Substitutions in a minibinder against a Vitreoscilla chagasin family protein

The surface covered by the starting binder comprised a short helix, neighbouring strands and a tryptophan-bearing loop on the putative chagasin family peptidase inhibitor I42 from Vitreoscilla. All structures and binding outcomes came from prediction, not measurement.

Target sequence: MKFVNRLAVLTLATVAASQAYAADDAKCPQTMKVGDTFEVSLETNASTGFQWQIHEKTDNVTVVSNRIQSSPSDSNMPLVGVPSQQLWVFKADAAGHAKIQLVYVRSWEADQVAKQWVCQNTITG

Starting minibinder, 79 residues: SVIELFEEIKQLMIEEKEKYGDNQVDLALNPLAYYFGKYKEGEDMKKEGIKIIEKIMEHPFENEKIYSLLEALLFFFQQ

Folding the sequences together gives this model.
């Protein structure tokens, strides 16, 4: 009964993790120093209702910004369905283990994860 | 009409970026565009639409009219 359902949850999480990361060329820095910032650009598509949001983040990293970059506007060439980039800027605040996990979800149904991006490293003083 | 409500809300959200410098307004615009698209496709969006509008209203808009129009949109779909 309940134990079978929990095994099904495992398969869902495994599939999402393997698919999402292989397609994105987002960089995770191998090391950071306190005070460093870095940018992550992740593909998004407004017509699907999905966008990136934080699932998990260690306290020693701060979100400096999270915004969607539209393509340059060209009023007579509509770009319906063209993907945009969601730009994240993070700052390393304190030494220690750092983790950032972003999920690609519809924010009103955040348990339906389509993709994820995970970055783990060490912040040094 | 409902279509006119969606379009007016969209226009006011665009003005939040252009007039007030809200670089995060697309985080609210994208859910609105998804909802309007599904409405035009004829899907039953009553329950999902309430969740979508409630999430949009968490955004800190400067123009309070946006909240009033979002409430009017909810009223239309609750009838």
């Amino acid at each position: 009964m309940k134990f079978v359902n929990r095994l099904a949850v495992l398969t869902l999480a495994t599939v999402a993790a393997s698919q999402a990361y292989a397609a994105d060329d987002a960089k995770c820095p191998q090391t950071m120093k306190v005070g460093d910032t870095f940018e992550v650009s992740l593909e998004t598509n407004a017509s699907t209702g999905f966008q990136w949001q934080i699932h998990e983040k260690t306290d020693n990293v701060t979100v400096v910004s999270n915004r969607i970059q539209s393509s340059p506007s060209d009023s007579n060439m509509p770009l319906v369905g063209v993907p945009s980039q969601q730009l994240w800027v993070f700052k390393a605040d304190a030494a220690g283990h750092a983790k950032i996990q972003l999920v690609y979800v519809r924010s009103w149904e955040a348990d339906q994860v389509a993709k994820q991006w995970v970055c783990q490293n060490t912040i040094t003083g | 009409s409902v279509i006119e409500l969606f379009e007016e809300i969209k226009q006011l959200m665009i003005e939040e970026k252009e007039k007030y410098g809200d670089n995060q307004v697309d985080l609210a615009l994208n859910p609105l565009a998804y909802y309007f698209g599904k409405y035009k496709e004829g899907e039953d969006m009553k329950k999902e639409g309430i969740k979508i509008i409630e999430k949009i209203m968490e955004h800190p808009f400067e123009n309070e009219k946006i909240y009033s129009l979002l409430e009017a949109l909810l009223f239309f779909f609750q009838q």

Binder helix 2 lay across target Ala46, Thr48, Gly49, Gln51 and Ile68, and joined helix 3 around target Trp108. Each trial modified the current lead, initially this design, and was compared with it. Substituted residues belong to the binder, and their contact partners to the target.

Trial 1. Leu27, which lay against Gln51 and Ile68 from helix 2, was changed to Phe. The variant scored above the starting design and became the current lead. The ring kept both neighbours and reached Asn66, Arg67 and Gln86, suggesting that a broad aromatic face covered these strands more fully.

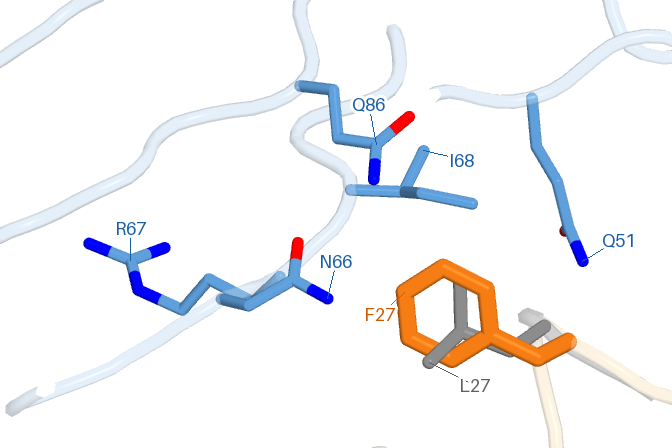
Leu27 (gray) to Phe (orange), with target Gln51, Asn66, Arg67, Ile68 and Gln86 in blue. These views use one predicted model apiece and draw its polar contacts as dashes; the text follows the consensus of the predictions, so the two can differ.

Trial 2. Phe27 to Asn replaced the ring on that strand patch with a small amide. Predicted binding weakened greatly, and Phe27 stayed. Asn27 hydrogen-bonded to Gln51 in a shifted pose, apparently poor compensation for the lost packing.

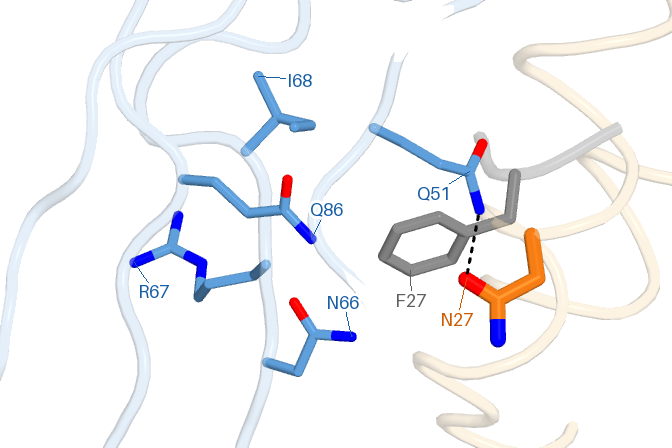
Phe27 to Asn, with target Gln51, Asn66, Arg67, Ile68 and Gln86.

Trial 3. Ile14 to Thr altered a helix 1 position with no consistent target contact. The score was essentially unchanged, and Ile14 was retained. Threonine also stayed clear of the target, which probably explained the indifference.

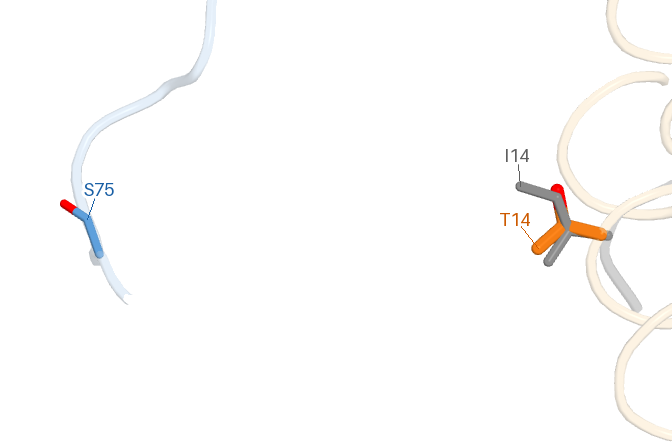
Ile14 to Thr, with target Ser75.

Trial 4. Pro31, which rested on Trp108 from helix 2, was changed to Val. This variant scored far below the current lead and was dropped. It could not be placed reliably on the target. Proline rings often stack well on tryptophan, and branched valine may have fitted that space poorly.

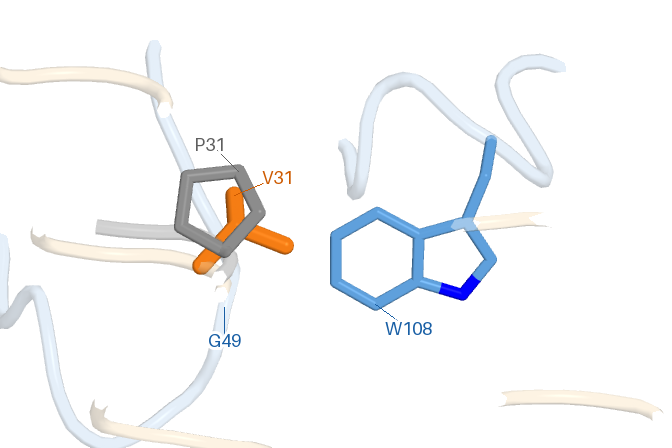
Pro31 to Val, overlaid on the earlier pose beside target Gly49 and Trp108.

Trial 5. Lys10 to Gln, Asp26 to Glu and Ile52 to Val were combined. Lys10 had no regular partner, Asp26 touched Ile68, and Ile52 in helix 3 touched Trp108. The set was predicted to weaken binding and was not kept. Both contacts persisted, leaving the cause unclear, although the smaller valine may have covered Trp108 less well.

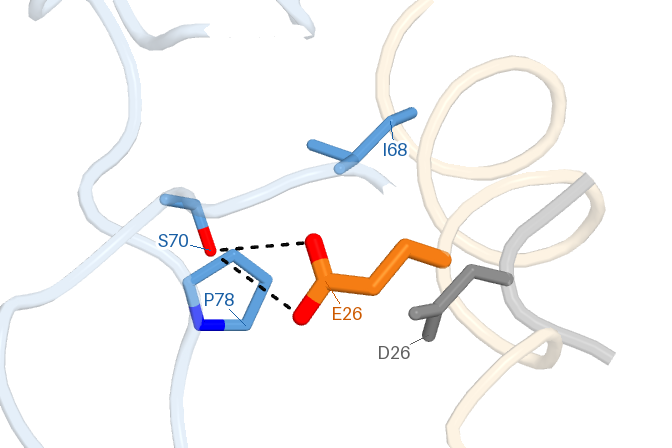
Asp26 to Glu, with target Ile68, Ser70 and Pro78.

Trial 6. Phe27 to Tyr, Asn30 to Asp and Glu48 to Lys altered residues that respectively covered the strand patch, touched Ala46 and hydrogen-bonded to Trp108. The score fell far below that of the current lead, which stood. No dependable binding arrangement emerged, and the effects of the added hydroxyl and altered charges could not be separated.

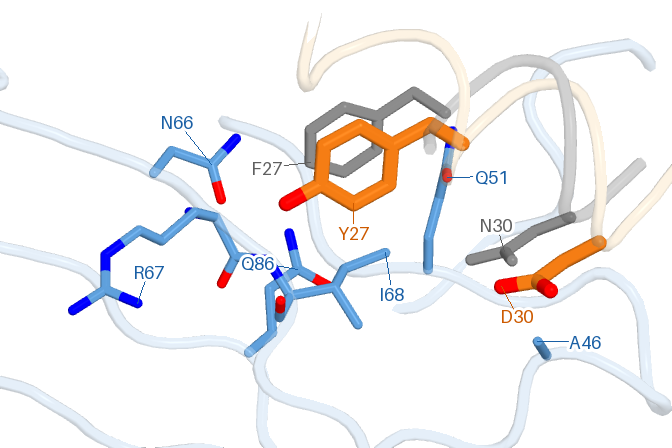
Phe27 to Tyr and Asn30 to Asp, overlaid on the earlier pose near target Ala46, Gln51 and Ile68.

Trial 7. Asp26 to Glu, beside Ile68, accompanied Pro31 to Glu and Ile52 to Gln, both at Trp108. Binding was predicted to weaken sharply, and the set was discarded. The binder's placement became uncertain, plausibly because polar groups had replaced two nonpolar partners of the tryptophan.

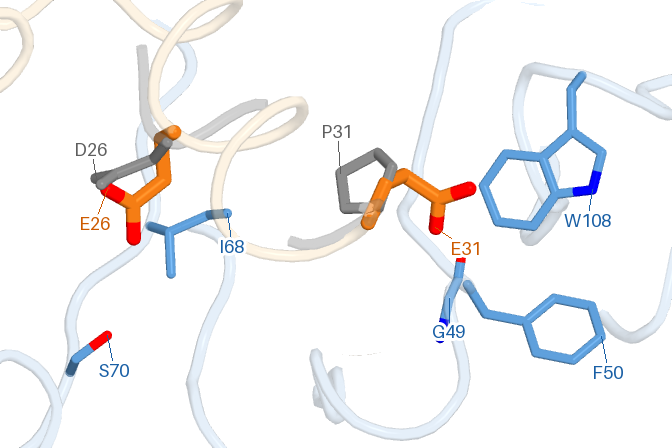
Asp26 to Glu and Pro31 to Glu, overlaid on the earlier pose near target Ile68 and Trp108.

Trial 8. Leu12 to Ala, Gly37 to Lys and Phe75 to Asn changed positions in helices 1, 2 and 4, none in regular contact with the target. Together they scored above the current lead and were carried forward. Lys37 only grazed Ser47, but the pose shifted, and binder Asn30 left Ala46 to hydrogen-bond with the backbone of Ser47 and Gly49. The benefit may have been indirect, and no single substitution could be credited.

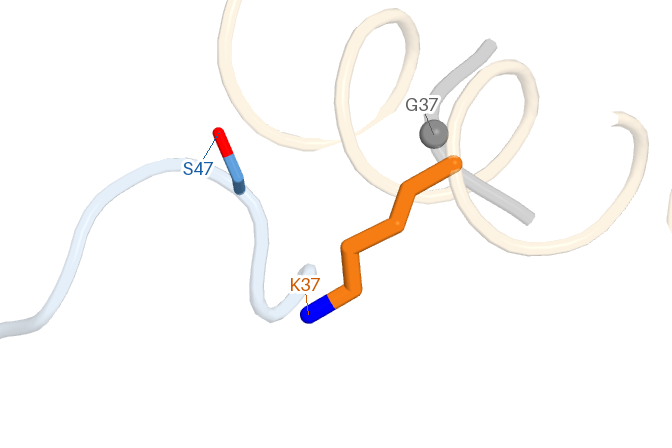
Gly37 to Lys, with target Ser47.

Trial 9. Asn30 to Gly, Tyr35 to Leu and Lys51 to Arg came next. Asn30 had hydrogen-bonded to the backbone from Ser47 to Phe50, Tyr35 had no steady partner, and Lys51 had leaned on Trp108. The combination was predicted to strengthen binding and became the current lead. Gly30 merely brushed Ala46, Leu35 stayed off the target, and Arg51 remained on Trp108. Arginine's flat guanidinium group may have suited the indole ring, or glycine may have eased crowding; either way, the Asn30 hydrogen bonds were dispensable here.

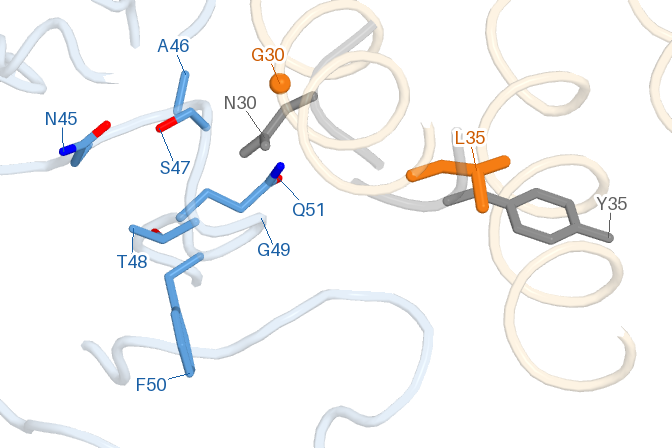
Asn30 to Gly and Tyr35 to Leu, with target Asn45 through Gln51.

Trial 10. Lys10 to Trp, Gly30 to Phe and Glu48 to Lys replaced, respectively, a noncontacting residue, a faint contact with Ala46 and the hydrogen-bond partner of Trp108. The result scored below the current lead and was set aside. In a shifted pose, Trp10 reached Pro72 and Asn76 through Pro78, while Phe30 met Ala46, Ile68 and Pro72. However, Lys48 disengaged and binder Phe27 lost its backbone hydrogen bond to Gln51, so the new contacts seemingly came at the expense of established ones.

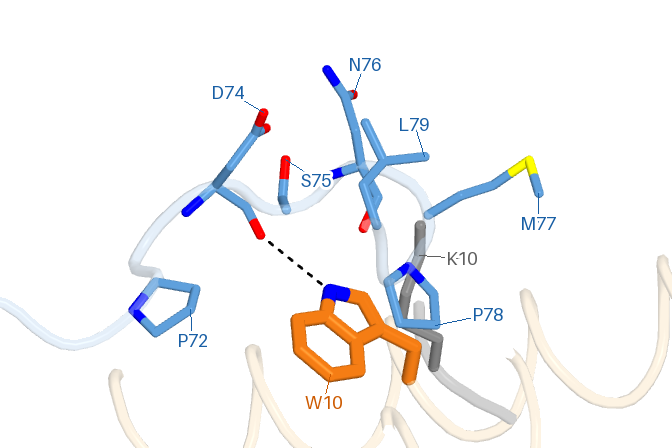
Lys10 to Trp, with target Pro72, Asp74, Asn76, Met77 and Pro78.

Trial 11. Leu29 to Phe, at a position without a regular partner, was joined by Gly30 to Ala near Ala46 and Lys55 to Gln on Ser107. A large loss of binding was predicted, and none was adopted. Phe29 gained Met77 and Pro78, and the other two kept their neighbours. These contacts did not explain the loss.

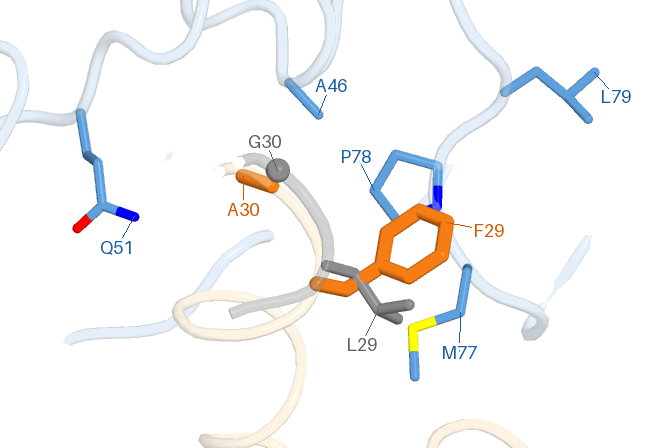
Leu29 to Phe and Gly30 to Ala, with target Ala46, Met77 and Pro78.

Trial 12. Ala33, a helix 2 residue making no sustained contact, was changed to Ile. The variant scored about level with the current lead, which was kept. Ile33 reached Ser47 and Met77, but this peripheral packing appeared to bring no net benefit.

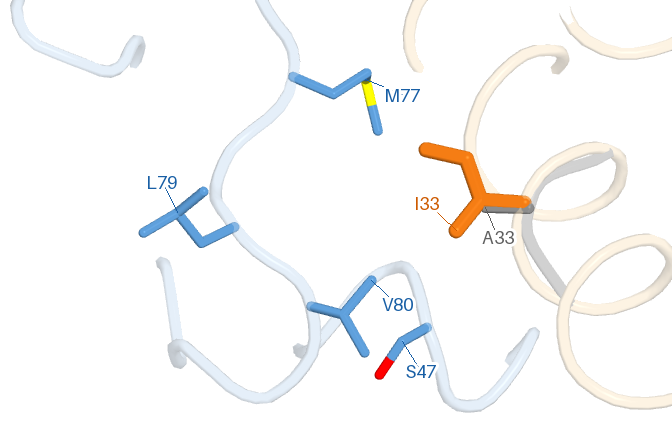
Ala33 to Ile, with target Ser47, Met77, Leu79 and Val80.

Trial 13. Ala28 to Pro changed a noncontacting residue next to binder Phe27. It scored far below the current lead and was rejected. Pro28 made no steady contact either, but the pose moved, parting binder Asp26 from Ile68 and breaking the hydrogen bonds from binder Gln24 to Asn66 and Phe27 to Gln51. Proline lacks a backbone amide hydrogen and probably distorted helix 2.

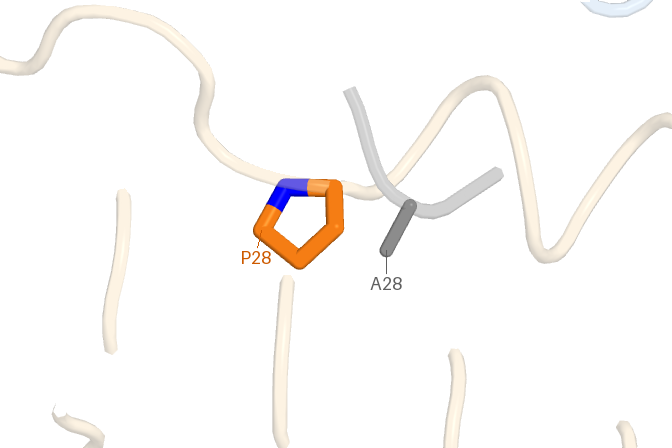
Ala28 to Pro, with no target residue near enough to be drawn.

Trial 14. Lys10 to Arg and Leu29 to Gln, both outside the contact surface, accompanied Tyr34 to Asn. Tyr34 had spanned Ser47, Thr48, Gly49, Arg106 and Trp108. Predicted binding dropped steeply, leaving the current lead in place. No reliable complex was obtained. Loss of the ring bridging the target's short helix and loop was the likeliest cause, though it was not tested alone.

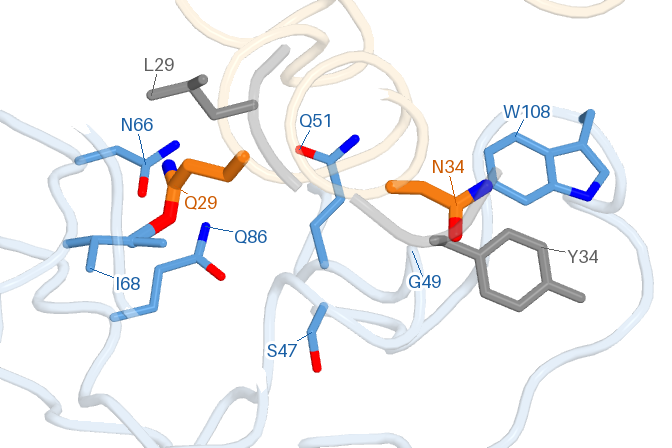
Tyr34 to Asn and Leu29 to Gln, with target Ser47, Gly49, Gln51 and Trp108.

Trial 15. Asp26, lying against Ile68, was changed to Asn. The variant scored below the current lead, so Asp26 remained. Asn26 kept the contact and added a hydrogen bond to the Ile68 backbone. The negative charge may have mattered, perhaps by stabilising the start of helix 2, but the contacts offered no explanation.

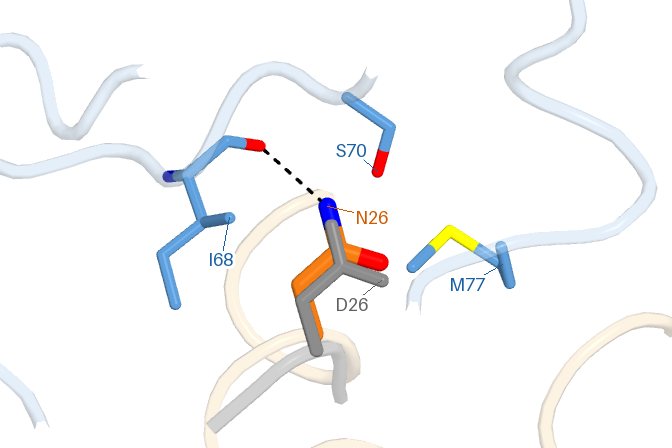
Asp26 to Asn, with target Ile68, Ser70 and Met77.

Trial 16. Tyr34 to Ser, Glu48 to Val and Lys55 to Glu removed the bridging ring, removed a hydrogen-bond partner of Trp108 and reversed the charge beside Ser107. They were predicted to weaken binding severely and were discarded. The binder found no well-defined position, consistent with a need for Tyr34, although Glu55 might also have been repelled by target Glu109.

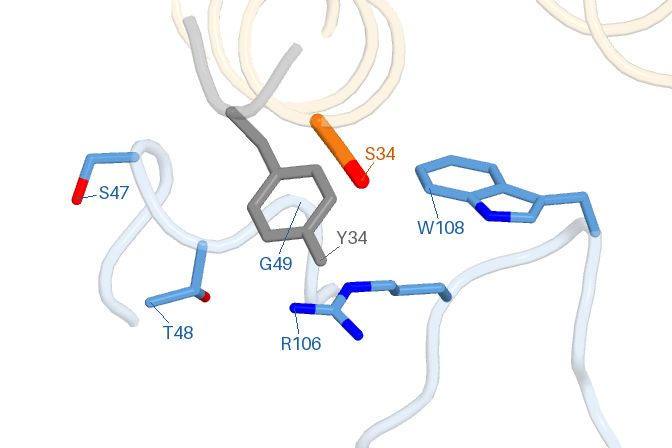
Tyr34 to Ser, with target Ser47, Thr48, Gly49, Arg106 and Trp108.

Trial 17. Asn23 to Asp, Ala33 to Phe and Ile52 to Leu were made together. Asn23 had skimmed Arg67, Ala33 had no steady partner, and Ile52 had rested on Trp108. The score hardly moved, and the current lead was retained. Each new residue behaved like its predecessor, while the pose shifted and binder Arg51 formed a salt bridge with Glu109. Leucine appeared an adequate nonpolar replacement in this combination.

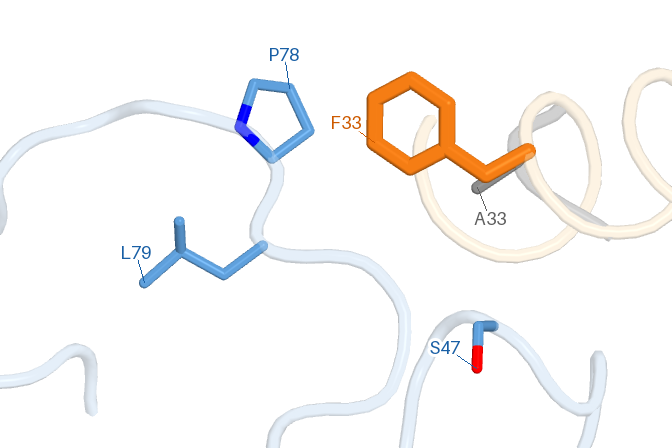
Ala33 to Phe, with target Ser47, Pro78 and Leu79.

Trial 18. Lys10 to Phe, off the interface, was combined with Glu48 to Lys and Ile52 to Met, both at Trp108. The variant scored far below the current lead and was not pursued. The pose shifted, with Phe10 on Met77 and Pro78 and Met52 on Trp108. Lys48 lost the Trp108 hydrogen bond and scarcely reached Glu109, so the charge reversal may have cost more than it returned.

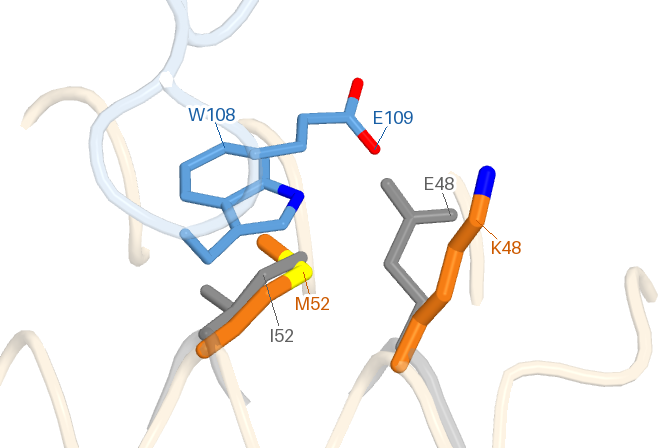
Glu48 to Lys and Ile52 to Met, with target Trp108 and Glu109.

Trial 19. Lys37, in glancing contact with Ser47 and Val80, was changed to Ala. Predicted binding was about the same, and Lys37 stayed. Ala37 made no lasting contact, suggesting that the lysine side chain contributed little at this stage.

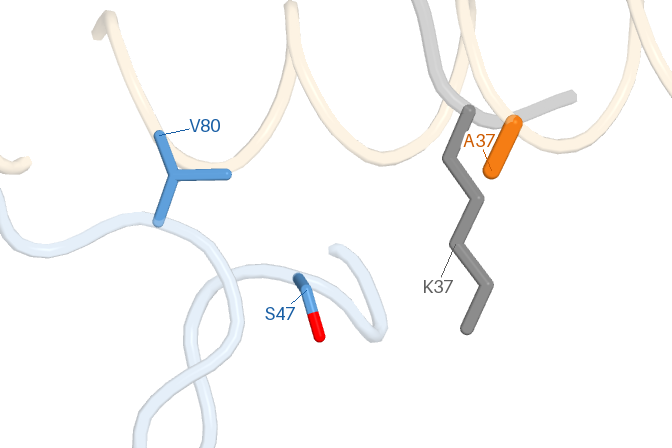
Lys37 to Ala, with target Ser47 and Val80.

The best design overall came from trial 9 and scored far above the start, with a confidently predicted interface. It carried Leu12 to Ala, Leu27 to Phe, Asn30 to Gly, Tyr35 to Leu, Gly37 to Lys, Lys51 to Arg and Phe75 to Asn.

Final sequence: SVIELFEEIKQAMIEEKEKYGDNQVDFALGPLAYLFKKYKEGEDMKKEGIRIIEKIMEHPFENEKIYSLLEALLNFFQQ

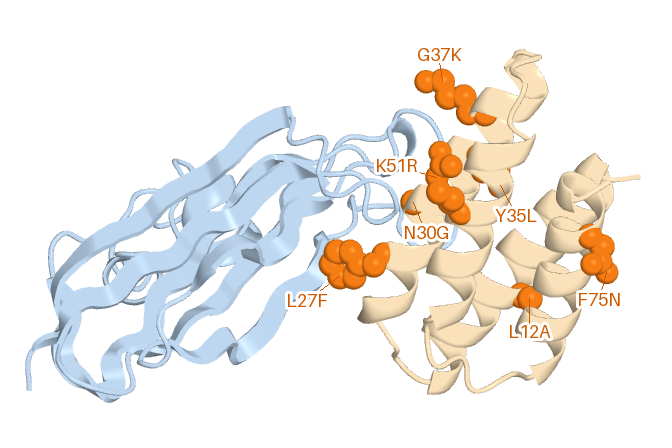
The final complex, with the target pale blue, the binder pale orange and side chains differing from the start as orange spheres.

The predictions favored a binder anchored at two patches. On the target strands around Gln51 and Ile68, they favored aromatic Phe27, the only substitution to improve the score on its own, with Asp preferred to Asn at position 26. Hydrogen bonds from binder Lys17 to Ser70 and binder Gln24 to the Asn66 backbone flanked this patch. Around target Trp108, they favored the compact ring of Pro31, the bridging ring of Tyr34, a long basic side chain at 51, Ile or Leu at 52 and hydrogen-bonding Glu48, with Lys55 on neighbouring Ser107. Of this second group, only Pro31 was tested alone.

The predictions disfavored proline at binder position 28 and small polar replacements for either aromatic anchor. Every combination that removed Glu48 or enlarged Gly30 also scored lower, even though Glu48 sat near the like-charged target Glu109. Variants reaching toward target Met77 and Pro78 brought no gain, and extra hydrogen bonds did not reliably help, so the predictions favored preserving the fit at the two patches over widening the interface.